# Designing a minibinder against a PemK/MazF family toxin

The binder covers a surface of strands, loops and helices, where hydrophobic side chains mix with exposed backbone and charged groups. That surface belongs to a type II toxin-antitoxin system PemK/MazF family toxin from Lactobacillaceae.

Target sequence: MVAPKQGDIIRIDAEPHAGREEGGHNPQSGNIQRPAIVISNNAYNQKTGLVICMPLTHDLKKDNRGLYYRLPDISSGLSGSVVTFQMPNYDFSGRNGKIVGHVSDKDLDNLLSKAYQILDKR

The starting binder has 64 residues and two helices: LAEFLAEMVRRSEEANVEMSRLKAEAERASGDAWDAVVEEYIEFQREYYEELMKRLVRHGFFRQ

Predicted structure:
Amino acid sequence: MVAPKQGDIIRIDAEPHAGREEGGHNPQSGNIQRPAIVISNNAYNQKTGLVICMPLTHDLKKDNRGLYYRLPDISSGLSGSVVTFQMPNYDFSGRNGKIVGHVSDKDLDNLLSKAYQILDKR
Amino acid sequence: LAEFLAEMVRRSEEANVEMSRLKAEAERASGDAWDAVVEEYIEFQREYYEELMKRLVRHGFFRQ
């Protein structure tokens, strides 16, 4: 099984544990997977089976501080803005993760820069 | 090793619950309230990853 790589675009079950959560639209509709960008490095992903990722969203109503990074149009139909302040750590296989694309090296560098700014103690 | 990884997954799921709570709170907020929830999210996340990194180093995953 190949672990996701840094910069991969994934779809993953992003709801909290338990199918009784109201995070999805309907508990009986099955899993609702969300797109996200993997920012954790390849060694972390492979050794732990976890991925640290930033969600991709179309909802920009509350972007007062420039905390959203716009991805360019992606031919796979995945477009939107990366929510750079959110970096959940997900069990990739346990949350039925799928690799669906990959961002450019330039976009990855910009996203990693945001991650450093957010996690820096300064 | 297997026990360490299982603990990491368990801790990630606990953190995911709190991150989801804060995300939902931010979705209901606007203006200064939104800014405050975002700062709370960032602080929780910083603390979580600081502890995660300590555990990874202690178990030989990364060299400082």

All structures and outcomes here are computed rather than measured. Each step makes edits to the binder and is compared with the running best.

## Step 1

What does D35N/Q45N do?

Result: Predicted binding is essentially unchanged. In helix 2, the binder's Gln45 hydrogen-bonds to the backbone of target Phe85 and Met87. The shorter Asn keeps only the Phe85 bond, apparently at little cost. Position 35 stays peripheral, and the starting design remains the running best.

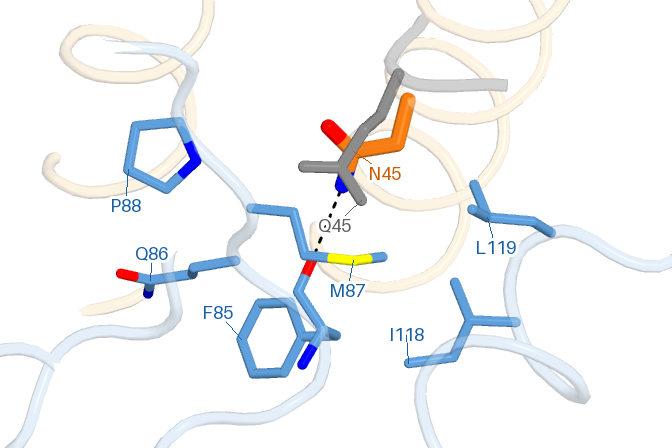
Q45N beside target Phe85 and Met87, with the old side chain gray, the new one orange and target residues blue. Throughout, dashed lines are the polar contacts of just the one model drawn; the discussion ignores those that don't recur across predictions.

## Step 2

How does R28K/Y49F fare?

Result: Predicted affinity holds about level. Without the hydroxyl, the binder's Phe49 loses hydrogen bonds to the backbone of target Met87 and Asn89, but still lies against Ile52, Met87 and Leu119. The ring seems to matter more than the bonds. Binder position 28 makes no lasting contact.

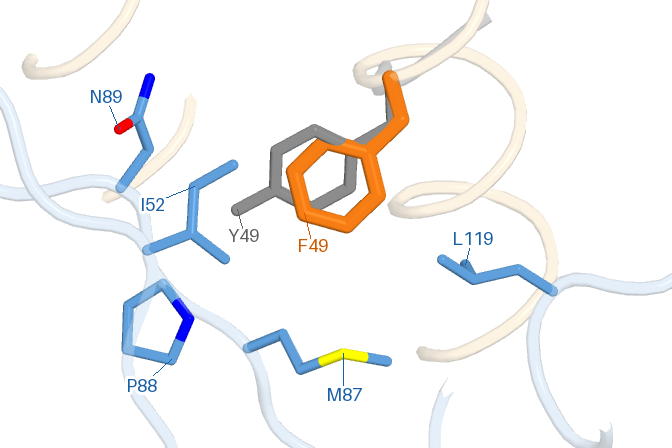
Y49F with target Ile52, Met87, Asn89 and Leu119.

## Step 3

What follows from A26R/Y49H?

Result: Predicted binding is far weaker, and the complex cannot be modelled reliably. A smaller, more polar His may suit the hydrophobic site around the binder's Tyr49 poorly. Binder Ala26 has no regular contact to lose, though Arg there could also interfere.

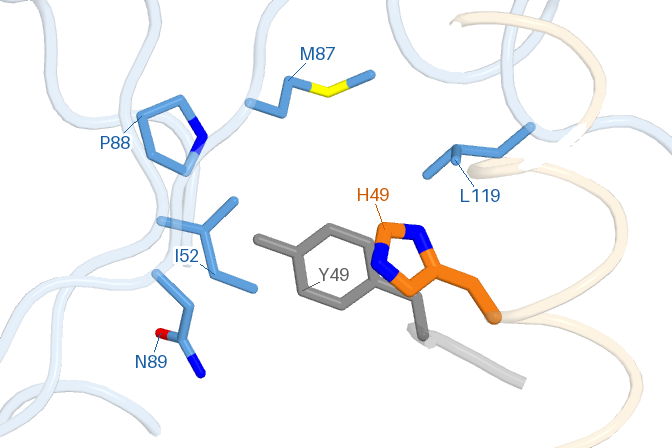
Y49H laid onto the earlier pose, near target Ile52, Met87 and Leu119.

## Step 4

How does M8K/R46Y compare?

Result: Predicted affinity falls sharply, leaving no trustworthy pose. The edits replace the binder's Met8, which rests on target Thr48 and Leu50, and its Arg46, which hydrogen-bonds to the backbone of target Ile118. Either change could contribute.

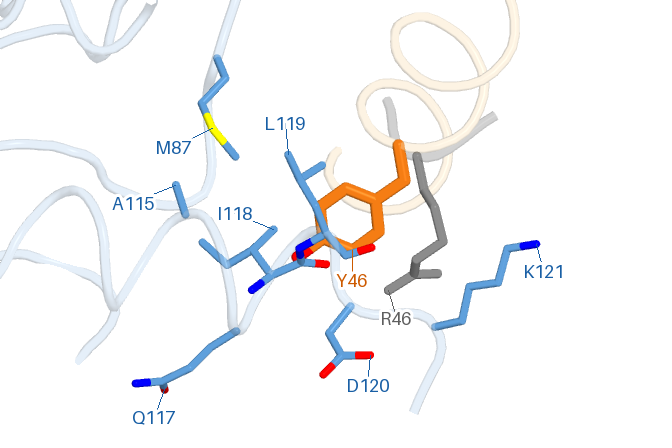
R46Y laid onto the earlier pose, near target Ile118, Leu119 and Asp120.

## Step 5

What is the effect of K23S/A26W?

Result: Predicted binding is about the same. Late in helix 1, the binder's Ser23 hydrogen-bonds to target Gln86, where Lys only made packing contact. Binder Trp26 reaches target Tyr68, Val83 and Phe85, yet the added contact brings no net gain.

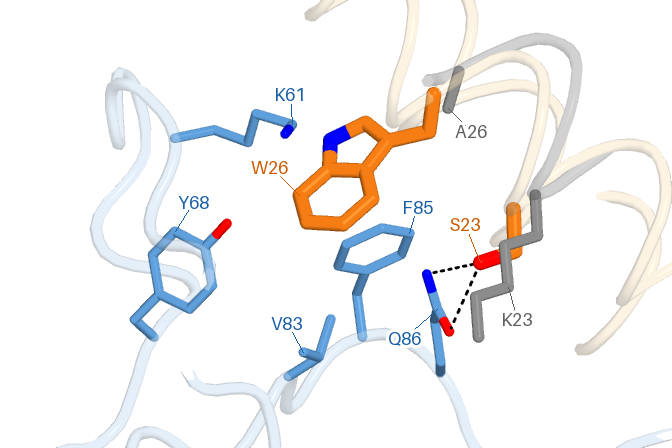
A26W and K23S with target Tyr68, Val83, Phe85 and Gln86.

## Step 6

Where does M8K/Y41F lead?

Result: The variant underperforms in silico. The binder's Lys8 keeps contact with target Thr48 but loses Leu50, a hydrophobic neighbor that may disfavor a charge. Binder Phe41 meets target Phe85 and Gln86 as Tyr did. Lys8 appears in two weakened variants, making it the likelier cause, though it is never tested alone.

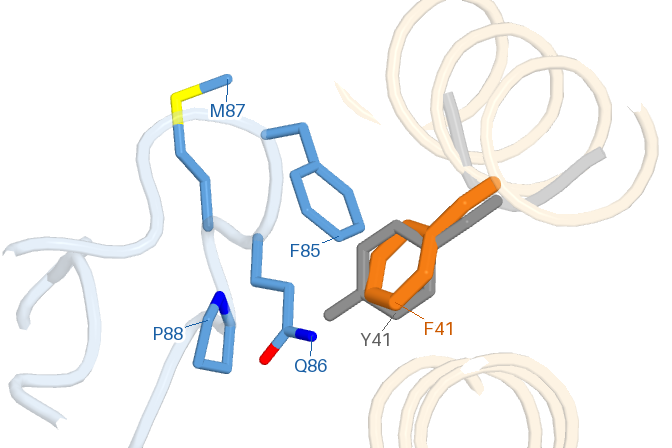
Y41F beside target Phe85 and Gln86.

## Step 7

What happens with G31N/Q45L?

Result: Predicted affinity shows no real change. The binder's Leu45 still leans on target Met87 but cannot form Gln's side-chain hydrogen bonds, again suggesting they are dispensable. In the binder's loop, Asn31 only grazes target Lys62.

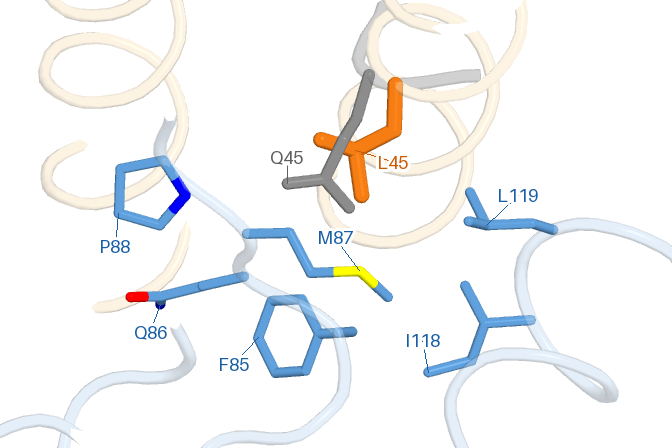
Q45L with target Phe85 and Met87.

## Step 8

How does S12A/E13S perform?

Result: Predicted binding is essentially unchanged. In helix 1, the binder's Ala12 fits against target Asn89 as Ser did. Binder Ser13 gives up the salt bridge to target Arg95, which therefore seems to contribute little.

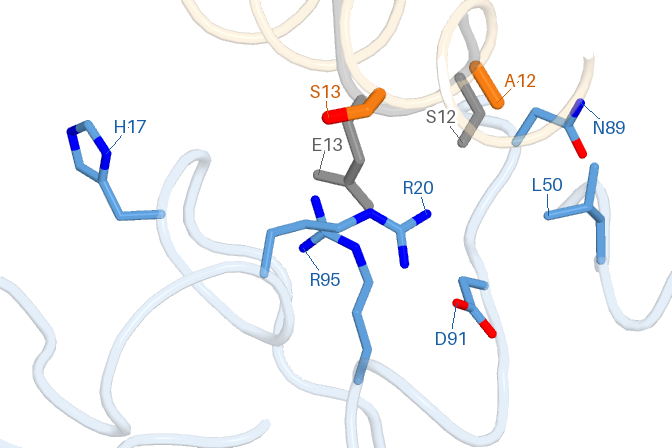
S12A and E13S with target Asn89 and Arg95.

## Step 9

What does L52H/F61L do?

Result: Predicted binding is stronger, and this becomes the running best. The binder's Leu52 hardly reached target Tyr44, whereas His52 hydrogen-bonds to it. In the binder's tail, Leu61 only brushes target Lys47, where Phe lay against Lys47 and Thr48. Binder Met8 also loses its contacts. The new bond plausibly explains the gain, but neither edit is isolated.

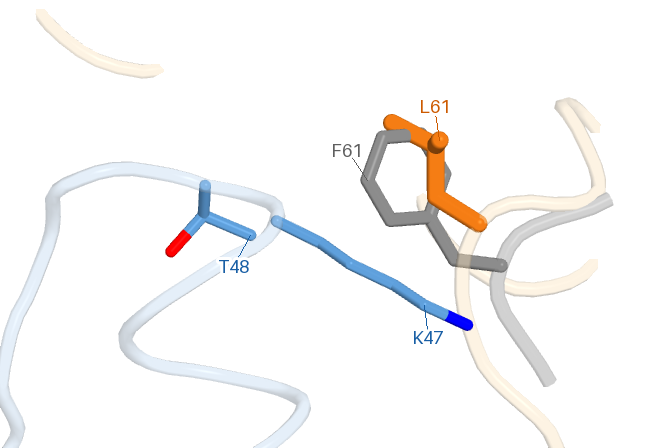
F61L near target Lys47 and Thr48.

## Step 10

How does V9L/S12F fare?

Result: Predicted affinity falls. The binder's Leu9 adds contact with target Leu50, and its Phe12 spreads across target Pro88, Asn89 and Tyr90. Further along helix 1, however, binder Asn16 and Met19 lose their contacts with that same stretch. The extra bulk may prop the helix away.

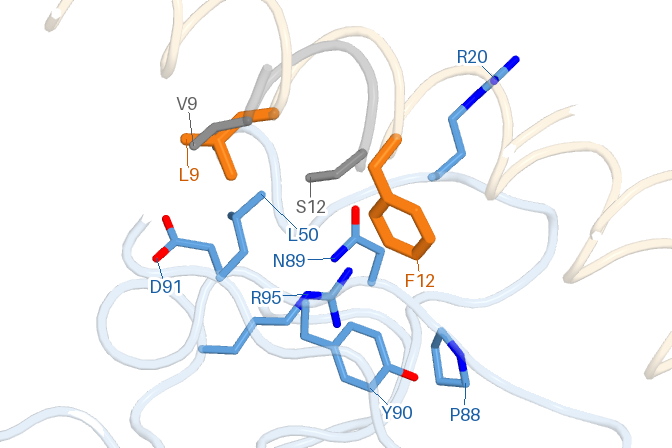
S12F and V9L with target Leu50, Pro88, Asn89, Tyr90 and Asp91.

## Step 11

What follows from E27Y/Y41Q?

Result: Predicted binding stays about level. The binder's Gln41 largely gives up the ring's contact with target Phe85 and Gln86, while binder Trp34 and Gln45 pick up those residues, perhaps compensating. Binder position 27 remains at the fringe.

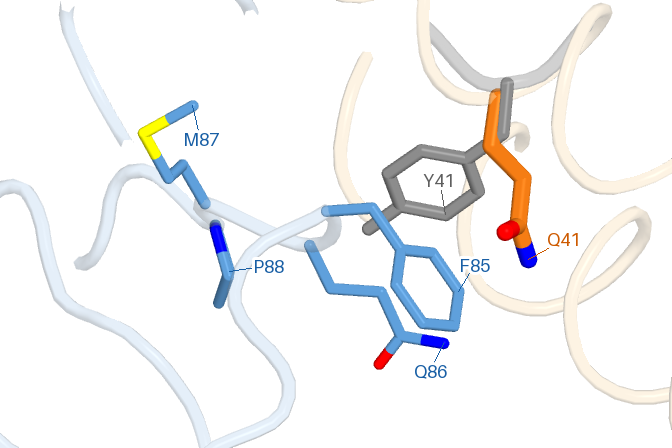
Y41Q beside target Phe85 and Gln86.

## Step 12

What is the effect of D35E/E39R?

Result: Predicted affinity hardly moves. The binder's Arg39 loses the salt bridge to target Arg65, and the longer Glu35, one helical turn away, takes it over. The exchange may simply balance out.

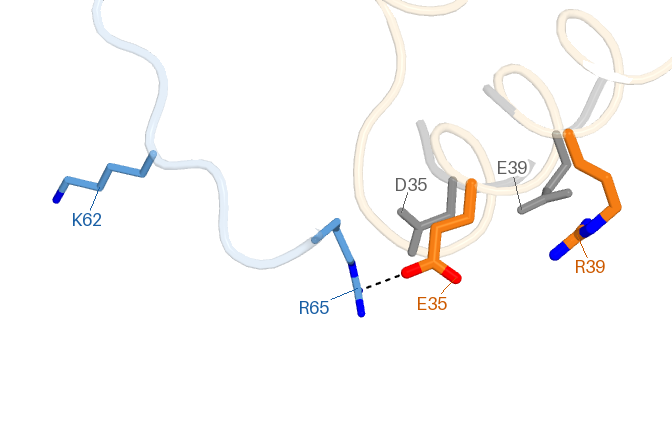
D35E and E39R with target Lys62 and Arg65.

## Step 13

How does S12H/H52M compare?

Result: Predicted binding is greatly reduced. The binder's Met52 touches target Tyr44 but loses the hydrogen bond. Binder His12 gains contacts with target Leu50 and Tyr90 and a bond to the Asn89 backbone, while binder Val9 loses target Asp91. Crowding at position 12, the missing Tyr44 bond, or both could be responsible.

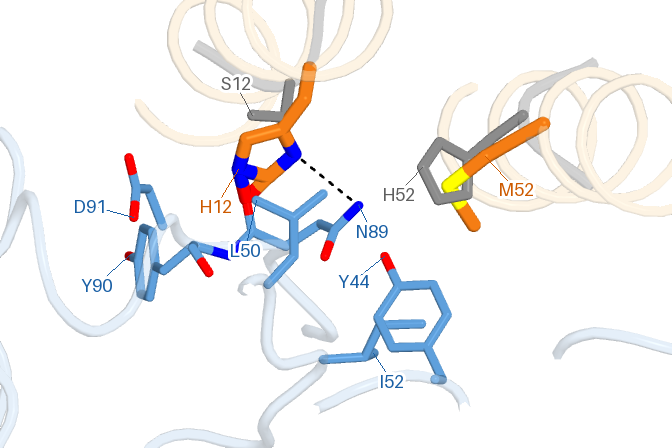
S12H and H52M with target Tyr44, Leu50, Asn89 and Tyr90.

## Step 14

Where does D35N/E50D lead?

Result: Predicted binding is about the same. The binder's Asn35 now hydrogen-bonds to target Arg65, while its shortened Asp50 loses the salt bridge to target Lys121. Either that bridge matters little or the new bond offsets it.

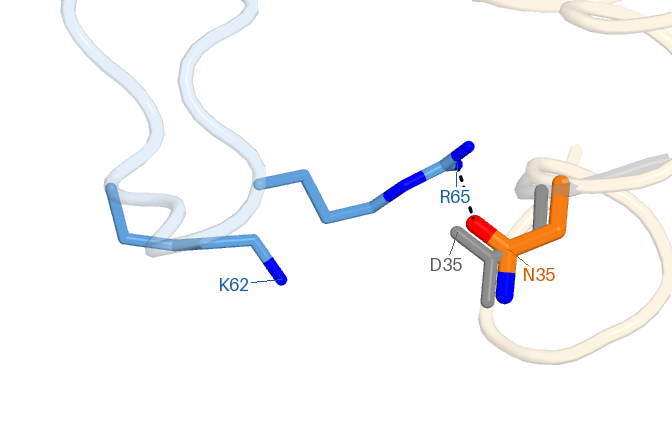
D35N near target Lys62 and Arg65.

## Step 15

What happens with Y48I/E50R?

Result: Predicted binding is weaker. The binder's Tyr48 both lies against and hydrogen-bonds to target Asn89, and Ile does neither. Binder Arg50 loses the bridge to target Lys121. Since step 14 tolerates losing that bridge, Tyr48 is the likelier loss, though repulsion between Arg and Lys may contribute.

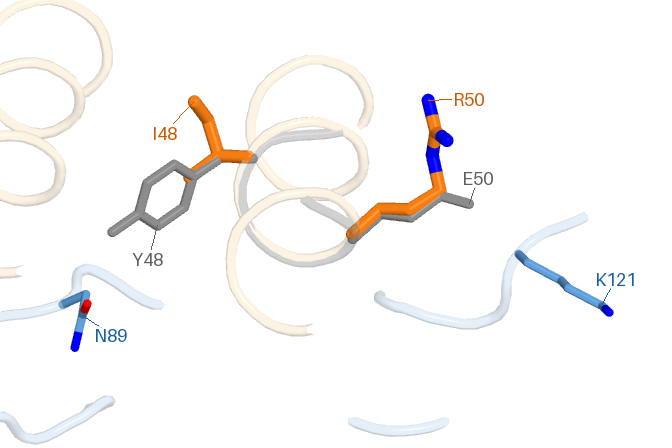
Y48I and E50R with target Asn89 and Lys121.

## Step 16

How does R10K/N16H perform?

Result: Predicted affinity is roughly unchanged. The binder's His16 trades a backbone hydrogen bond with target Asn89 for one with Ala14, keeps touching Tyr90 and adds Pro16. The trade looks even. Binder position 10 stays clear of the target.

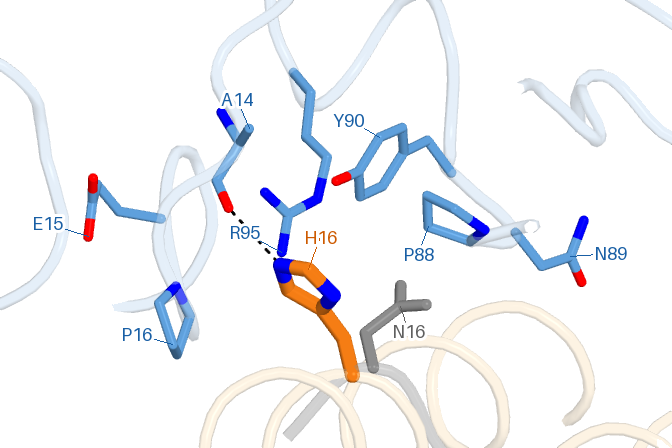
N16H with target Ala14, Pro16, Asn89 and Tyr90.

## Step 17

What does E13F/Y49N do?

Result: Predicted affinity drops steeply, with no dependable pose. The binder's Phe13 cannot form a salt bridge to target Arg95, but step 8 tolerates that loss. Suspicion falls mainly on binder Asn49, a small polar replacement for the ring that sits against target Ile52, Met87 and Asn89.

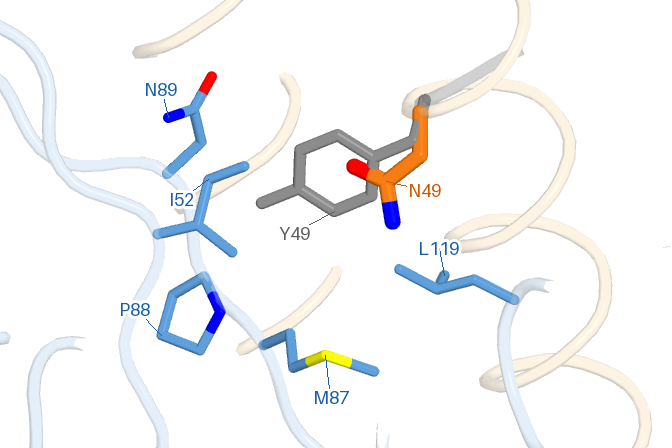
Y49N laid onto the earlier pose, near target Ile52, Met87 and Asn89.

## Step 18

How does M8I/H59K fare?

Result: This variant outperforms in silico and becomes the running best. The binder's Met8 has had no stable contact since step 9, and Ile8 just reaches target Leu50. Binder position 59 makes no steady contact as either His or Lys. These contacts do not explain the gain.

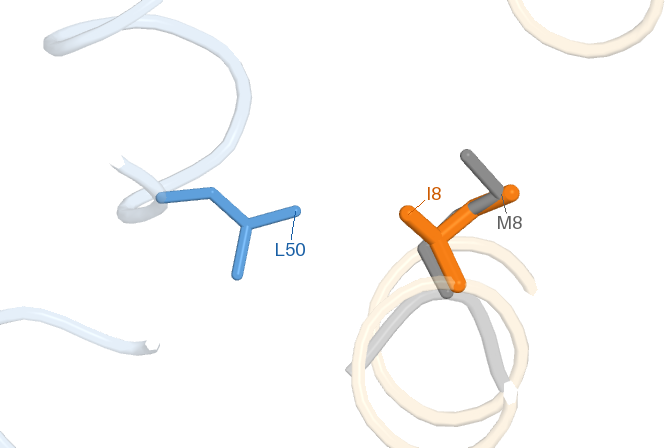
M8I near target Leu50.

## What this target wants

The best design carries M8I/L52H/H59K/F61L: LAEFLAEIVRRSEEANVEMSRLKAEAERASGDAWDAVVEEYIEFQREYYEEHMKRLVRKGLFRQ

Its predicted binding is far stronger than the starting design's, and its interface is modelled with confidence.

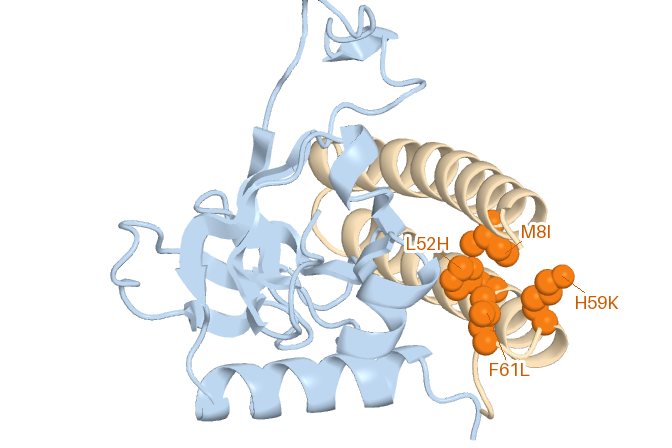
The final complex, with the target pale blue, the binder pale orange and the changed side chains as orange spheres.

The predictions favor a binder built around the target stretch from Phe85 to Asp91. Binder position 49 appears to need Tyr or Phe against target Ile52 and Met87. They also favor Tyr48 bonding to target Asn89, His52 bonding to target Tyr44, and a small Ser or Ala at position 12. Keeping binder Arg46 on the target's Ile118 backbone and a hydrophobic residue at position 8 looks prudent.

Binder positions 16, 41 and 45 accept substitutes, and peripheral salt bridges seem negotiable. The predictions argue against His or Asn at 49, rings at 12 and Lys at 8. Because every edit is tested with a partner, these preferences remain inferences.